Target, a regulatory protein from Gordoniaceae (possibly a single domain of it): MRLKIDTATTRHLVTKEPEPKTNFDTGGAKLDPVTGLAQYGVQLLALDESGGEIITVTVAGDPKLTVTQQVTVTGLVAIPWSQGDRSGVAFRADSIVPADTATAGRQK

Starting binder, a 116-residue nanobody, numbered sequentially rather than by an antibody scheme: QVQLVESGGGLVQPGGRLRLSCAASGFTGPIQAWQWYRQSPGTERELVAAIFTKNGRIDYGDSVKGRFTISRDNAKTTVYLEMNSLKPEDTATYYCSAATLSGQYWGRGTQVTVSS

The site lay on a set of target strands and adjoining loops. The strands presented hydrophobic Leu13, Leu45, Leu47 and Ile54 alongside charged Arg11 and Glu53, while the loops supplied Thr15, Glu49, Ser50, Val67 and Thr68. All structures and effects on binding described here came from computation, not experiment. Each design was compared with the template, the best sequence up to that point.

Design 1 was Q104L, in CDR3, where the binder's Gln104 hydrogen-bonded to target Arg11 and packed against Leu13. The result was a large predicted loss, and the starting sequence remained the template. Leucine still touched Leu13 but could not make the hydrogen bond, which probably mattered in this background.

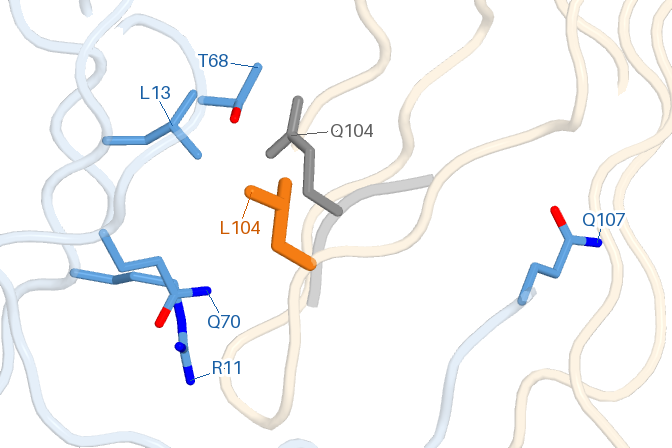
Q104L near target Arg11 and Leu13, with the old side chain in gray, the new one in orange and target residues in blue. Dashes in these pictures mark polar contacts in a single prediction; the text goes by what most predictions agree on, which may be fewer bonds.

Design 2 combined F52W+D59S+S102G. In CDR2, Phe52 lay against target Leu45, Leu47 and Gly52 through Ile54, while Asp59 packed on Ile54 and hydrogen-bonded to its backbone. Ser102 in CDR3 only grazed Arg11. The design underperformed badly in silico and was dropped. Trp52 kept the ring's contacts and added Gly51, but Ser59 nearly let go of Ile54, and Gly102 made no steady contact. The lost hydrogen bond may have contributed, though the mutations could not be separated here.

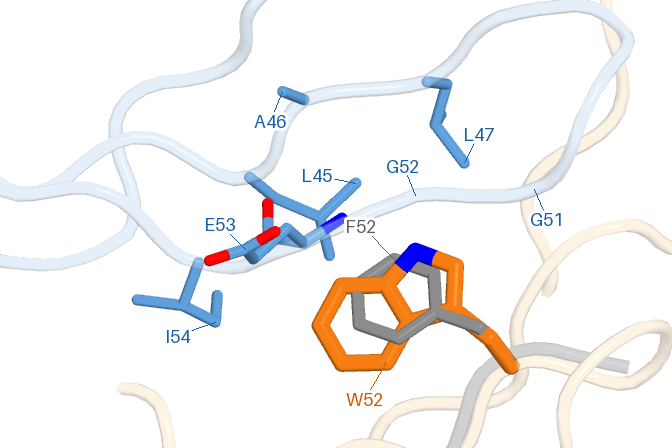
F52W beside target Leu45, Leu47 and Gly51 through Ile54.

Design 3, F52L+D59R+G103L, replaced the same CDR2 pair along with Gly103, whose backbone hydrogen-bonded to target Arg11. It was far inferior by the score and was set aside. Arg59 gained a salt bridge to Glu53 and Leu103 kept the backbone bond, but Leu52 no longer reached target Leu45, Leu47 or Ile54. Losing that hydrophobic cover was a plausible cause.

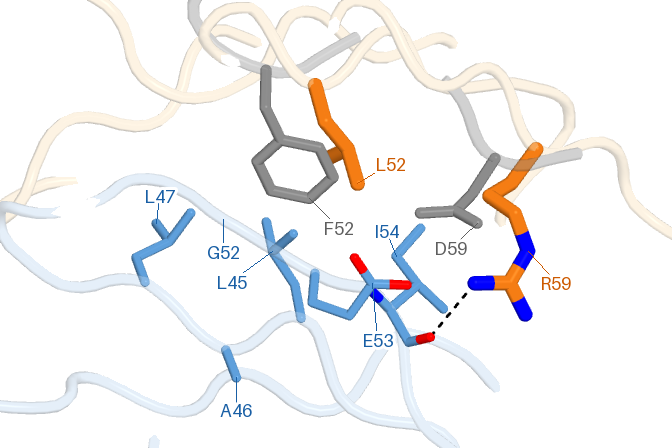
F52L and D59R with target Leu45, Leu47, Glu53 and Ile54.

Design 4 made F52W alone, enlarging the ring that spanned target Leu45, Leu47 and Ile54. The modelled interaction got much weaker, so Phe52 stayed. Tryptophan touched the same residues, but the binder's Lys54 lost its contact with target Ser50, and Asn55 lost its hydrogen bond to Gly52. The bulkier ring may have unsettled the rest of CDR2.

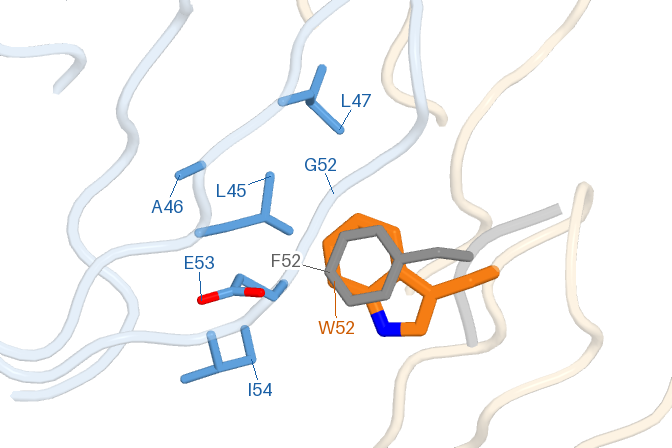
F52W against target Leu45, Leu47, Gly52, Glu53 and Ile54.

Design 5, G103D, put an acid in place of the glycine whose backbone bonded to target Arg11. It was predicted to be beneficial and became the template. Asp103 made only marginal contact with Arg11, so direct contacts did not explain the gain. A negative charge near the arginine may have helped at longer range.

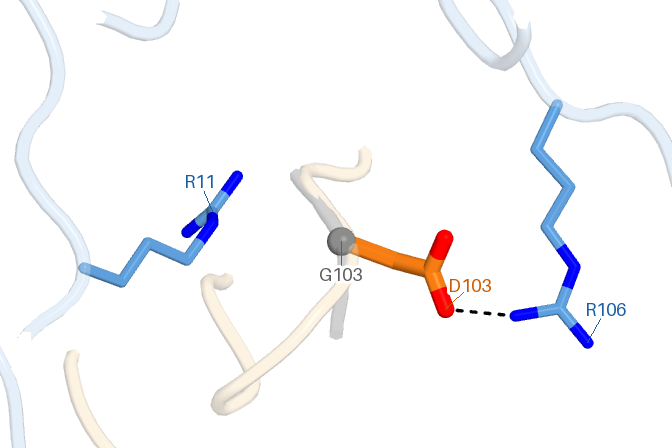
G103D with target Arg11 and Arg106.

Design 6 was L101Y, at a CDR3 leucine that rested on target Leu47, Asp48 and Glu49. It gave a predicted loss and was not kept. Tyr101 made hydrogen bonds with Arg11 and the Glu49 backbone but left Leu47. Elsewhere, the binder's Gln35 came off target Leu45 and Gln104 lost its bond to Arg11. The new polar contacts apparently did not repay these losses.

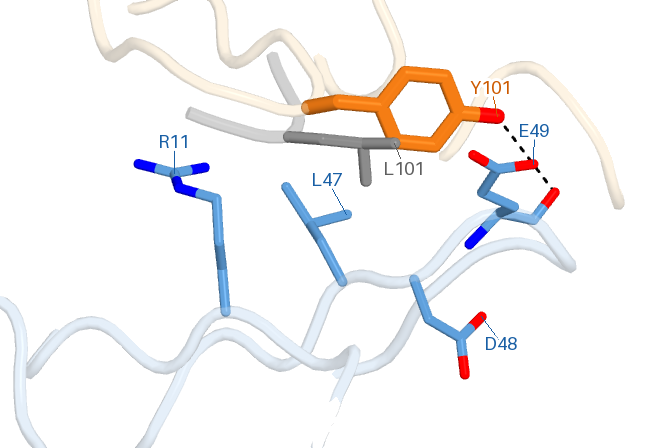
L101Y among target Arg11, Leu47, Asp48 and Glu49.

Design 7, N55K, changed the CDR2 asparagine that hydrogen-bonded to the backbone of target Gly52. The mutation was predicted to be neutral, and the template stood. Lys55 gave up the bond and merely brushed Ser50, suggesting that the bond was worth little.

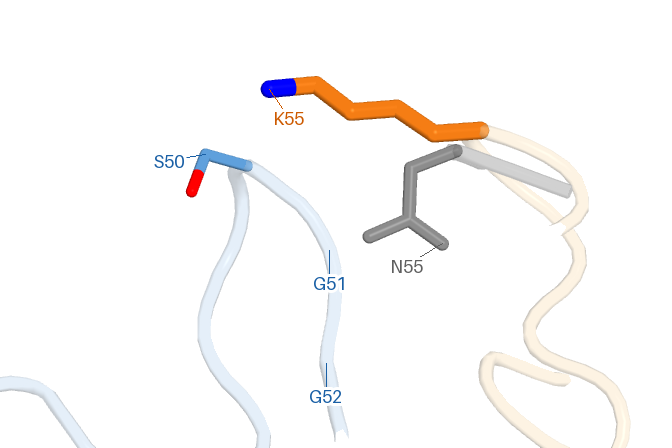
N55K near target Ser50, Gly51 and Gly52.

Design 8 joined Q32G+A99M+Q104L. Gln32 in CDR1 packed on target Leu47, Ala99 in CDR3 scarcely reached Arg11, Leu45 and Leu47, and Gln104 contacted Arg11 and Leu13. The combination outperformed the template in silico, and all three mutations were carried forward. Met99 packed against Arg11, Leu13, Leu45 and Leu47, while Leu104 kept Leu13 and Gly32 largely withdrew. The framework contacts also shifted: the binder's Tyr37 and Arg45 met target Thr68, and its Leu47 lost a backbone bond to Thr15 and contact with Ile54. Since Q104L alone had scored poorly, methionine filling the space among the leucines was an attractive explanation, but no design isolated it.

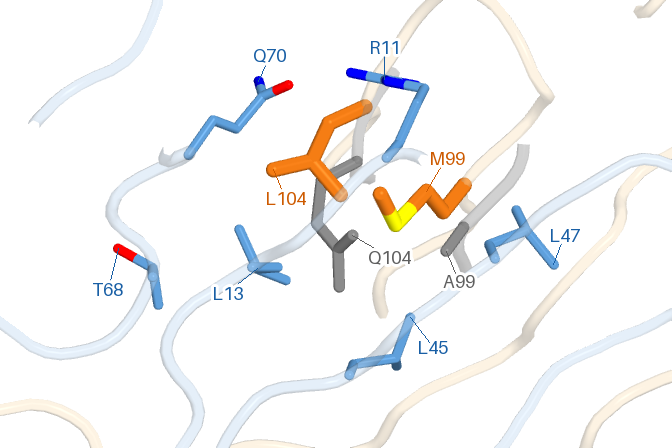
Q104L and A99M with target Arg11, Leu13, Leu45 and Leu47.

Design 9 was F52W+L101E+D103K. In the new template, Phe52 touched target Leu45 and Gly52 through Ile54, Leu101 covered Leu47 through Glu49, and the Asp103 backbone bonded to Arg11. The modelled interaction got weaker, and none of the mutations was retained. Trp52 added a hydrogen bond to the Ala46 backbone and Lys103 kept the Arg11 bond, but Glu101 lost the leucine's packing. Like charges, Glu101 near Glu49 and Lys103 near Arg11, could also have contributed, as could the larger ring.

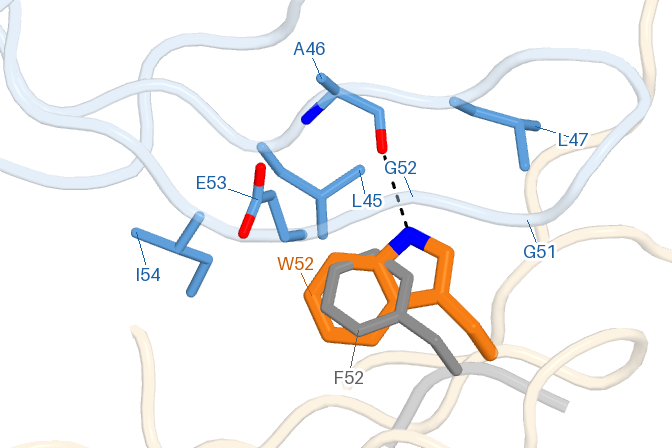
F52W with target Leu45, Ala46, Leu47 and Gly51 through Ile54.

Design 10 introduced G32N+K54M+D103E. Gly32 hardly touched target Leu47, Lys54 in CDR2 bonded to the Glu49 backbone and packed on Ser50, and Asp103 held Arg11 through its backbone. The design was inferior by the score and was discarded. Asn32 reached Leu47 and Glu103 preserved the backbone bond, whereas Met54 only skimmed the target loop. Removing a positive hydrogen-bond donor beside that acidic loop was a possible, unisolated cause.

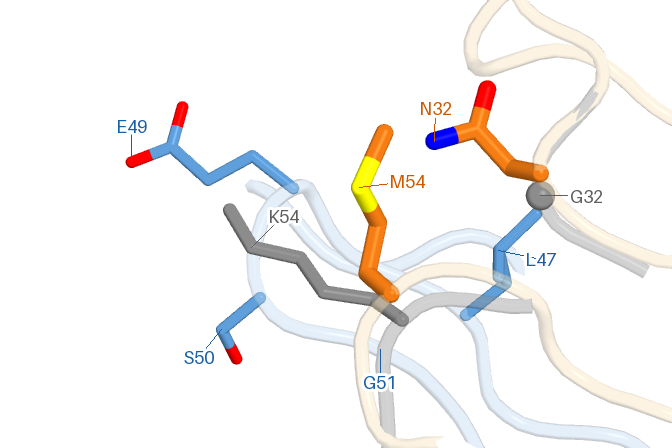
K54M and G32N near target Leu47, Glu49, Ser50 and Gly51.

Design 11, I31V, shortened a CDR1 residue with no steady target contact. It was predicted to be deleterious, so Ile31 remained. Valine made no steady contact either, leaving the result unexplained by the interface. The isoleucine may have supported the loop's shape.

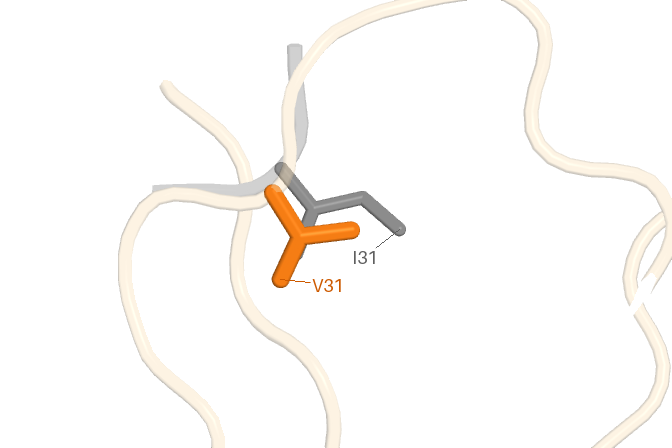
I31V, with no target residue close enough to be drawn.

Design 12 tried N55S at the asparagine bonded to the backbone of target Gly52. It scored about level with the template and was not adopted. Ser55 lost the bond, while the binder's Ala33 picked up target Leu45 and Lys54 picked up Gly51. As with lysine, the asparagine's bond appeared dispensable.

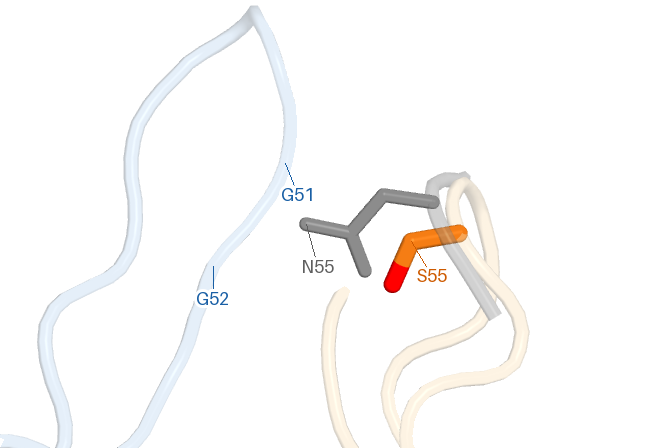
N55S beside target Gly51 and Gly52.

Design 13 was S102Q, at a CDR3 serine in only slight contact with target Arg11. The modelled interaction was essentially unchanged, as was the template. Glutamine engaged Arg11 no more closely, consistent with a position at the edge of the interface.

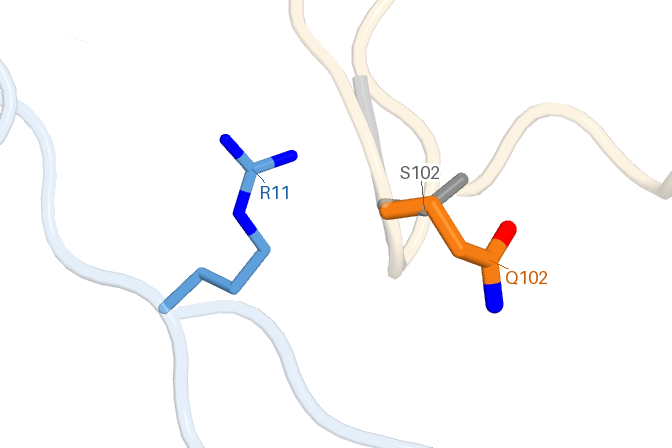
S102Q near target Arg11.

Design 14, L101R, exchanged the leucine lying on target Leu47, Asp48 and Glu49 for a positive residue. It underperformed in silico, and Leu101 was kept. Arg101 formed a salt bridge with Glu49 but lost the packing, and the binder's Met99 slipped off target Leu13. As with tyrosine, a polar contact seemed a poor trade for covering Leu47.

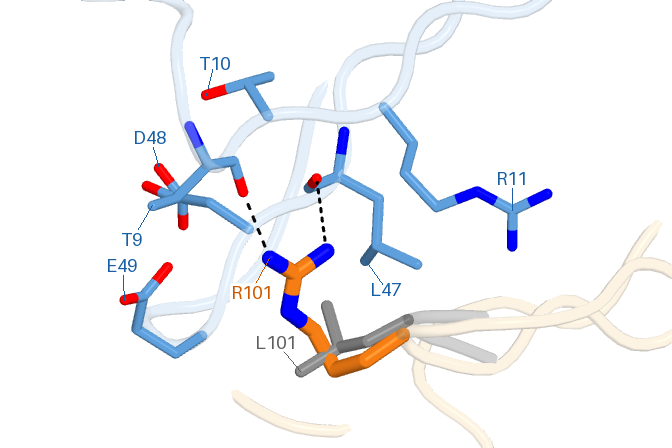
L101R with target Arg11, Leu47, Asp48 and Glu49.

Design 15 made T100V in CDR3, where the Thr100 backbone hydrogen-bonded to target Arg11. A large predicted loss followed, and the mutation was dropped. The backbone bonds to Arg11 disappeared from both position 100 and Asp103. Valine resembles threonine in shape but lacks its hydroxyl, which may have helped hold the loop in position.

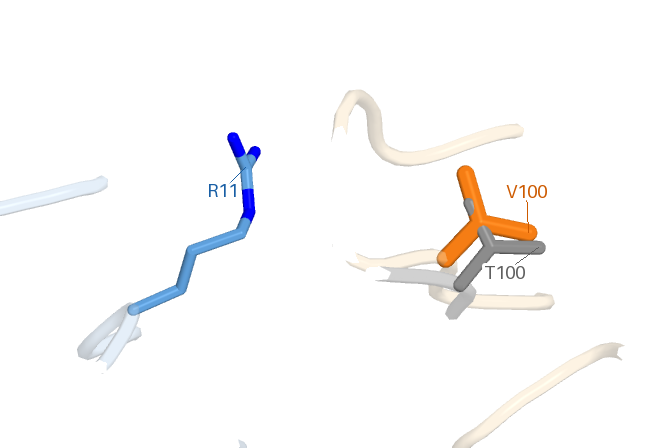
T100V next to target Arg11.

Design 16 combined N55Y+T100A+L104D. Asn55 bonded to target Gly52, the Thr100 backbone bonded to Arg11, and Leu104 packed on Leu13. The set was predicted to be strongly deleterious and went no further. Tyr55 packed on Glu53, Ala100 kept the backbone bond, and Asp104 traded Leu13 for a salt bridge with Arg11. The binder's Gln35 also lost target Leu45, and Arg45 lost Thr68. Uncovering Leu13 or removing the threonine hydroxyl could each have been costly.

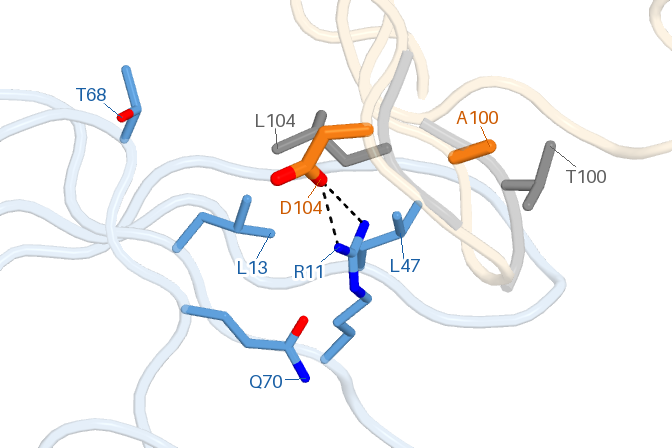
L104D and T100A with target Arg11, Leu13 and Leu47.

Design 17 was A33F+A50S+L101M. Ala33 in CDR1 lightly touched target Leu45 and Leu47, Ala50 in CDR2 lightly touched Ile54, and Leu101 lay along Leu47 through Glu49. It was far inferior to the template by the score. Phe33 packed on Leu13, Leu45 and Leu47, while Met99 lost Leu13. Ser50 remained marginal, Met101 lost Glu49, and the binder's Asn55 and Arg57 lost contacts with the target. The new ring may have crowded a patch that Met99 already filled, although its effect was not isolated.

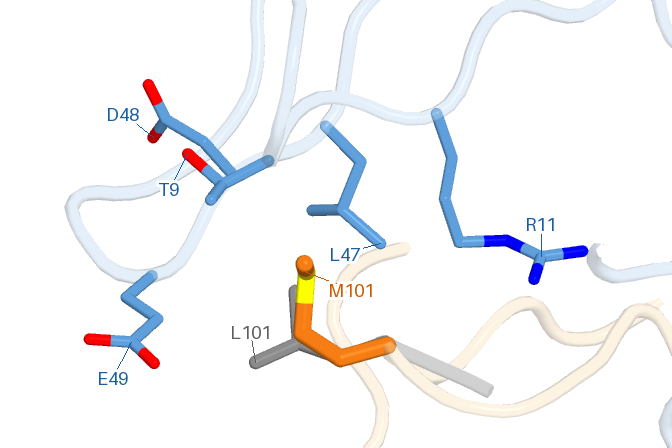
L101M near target Arg11, Leu47, Asp48 and Glu49.

The best sequence overall was design 8, carrying Q32G+A99M+G103D+Q104L. It had a confidently modelled interface and a large predicted gain over the start.

Final binder: QVQLVESGGGLVQPGGRLRLSCAASGFTGPIGAWQWYRQSPGTERELVAAIFTKNGRIDYGDSVKGRFTISRDNAKTTVYLEMNSLKPEDTATYYCSAMTLSDLYWGRGTQVTVSS

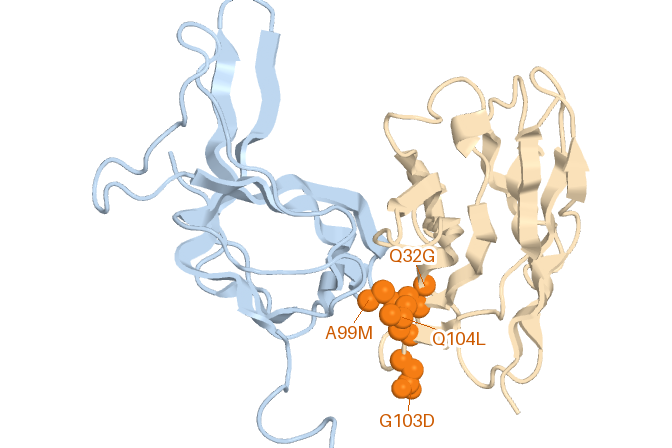
The final complex, with the target in pale blue, the binder in pale orange and side chains that differ from the start as orange spheres.

The predictions favored a binder that covered the target's Leu13, Leu45, Leu47 and Ile54 with well-fitted hydrophobic side chains. Phe52 and Leu101 had the most direct support, while Met99 and Leu104 were favored only in combination with Gly32. At target Arg11, the models preferred backbone hydrogen bonds from CDR3, with threonine at binder position 100 and aspartate at 103. Around this core, the binder's Lys54 met the target's Glu49 loop, Arg57 and Asp62 formed salt bridges with Glu53 and Lys16, and framework residues rested on Thr15, Val67 and Thr68, though none of these binder residues was varied alone. Position 55 tolerated lysine or serine, and position 102 glutamine.

The predictions argued against tryptophan at binder position 52, valine at 100 or 31, and leucine at 104 as a lone change to the starting sequence. They also disfavored giving up hydrophobic packing for a new salt bridge or hydrogen bond, most clearly at position 101.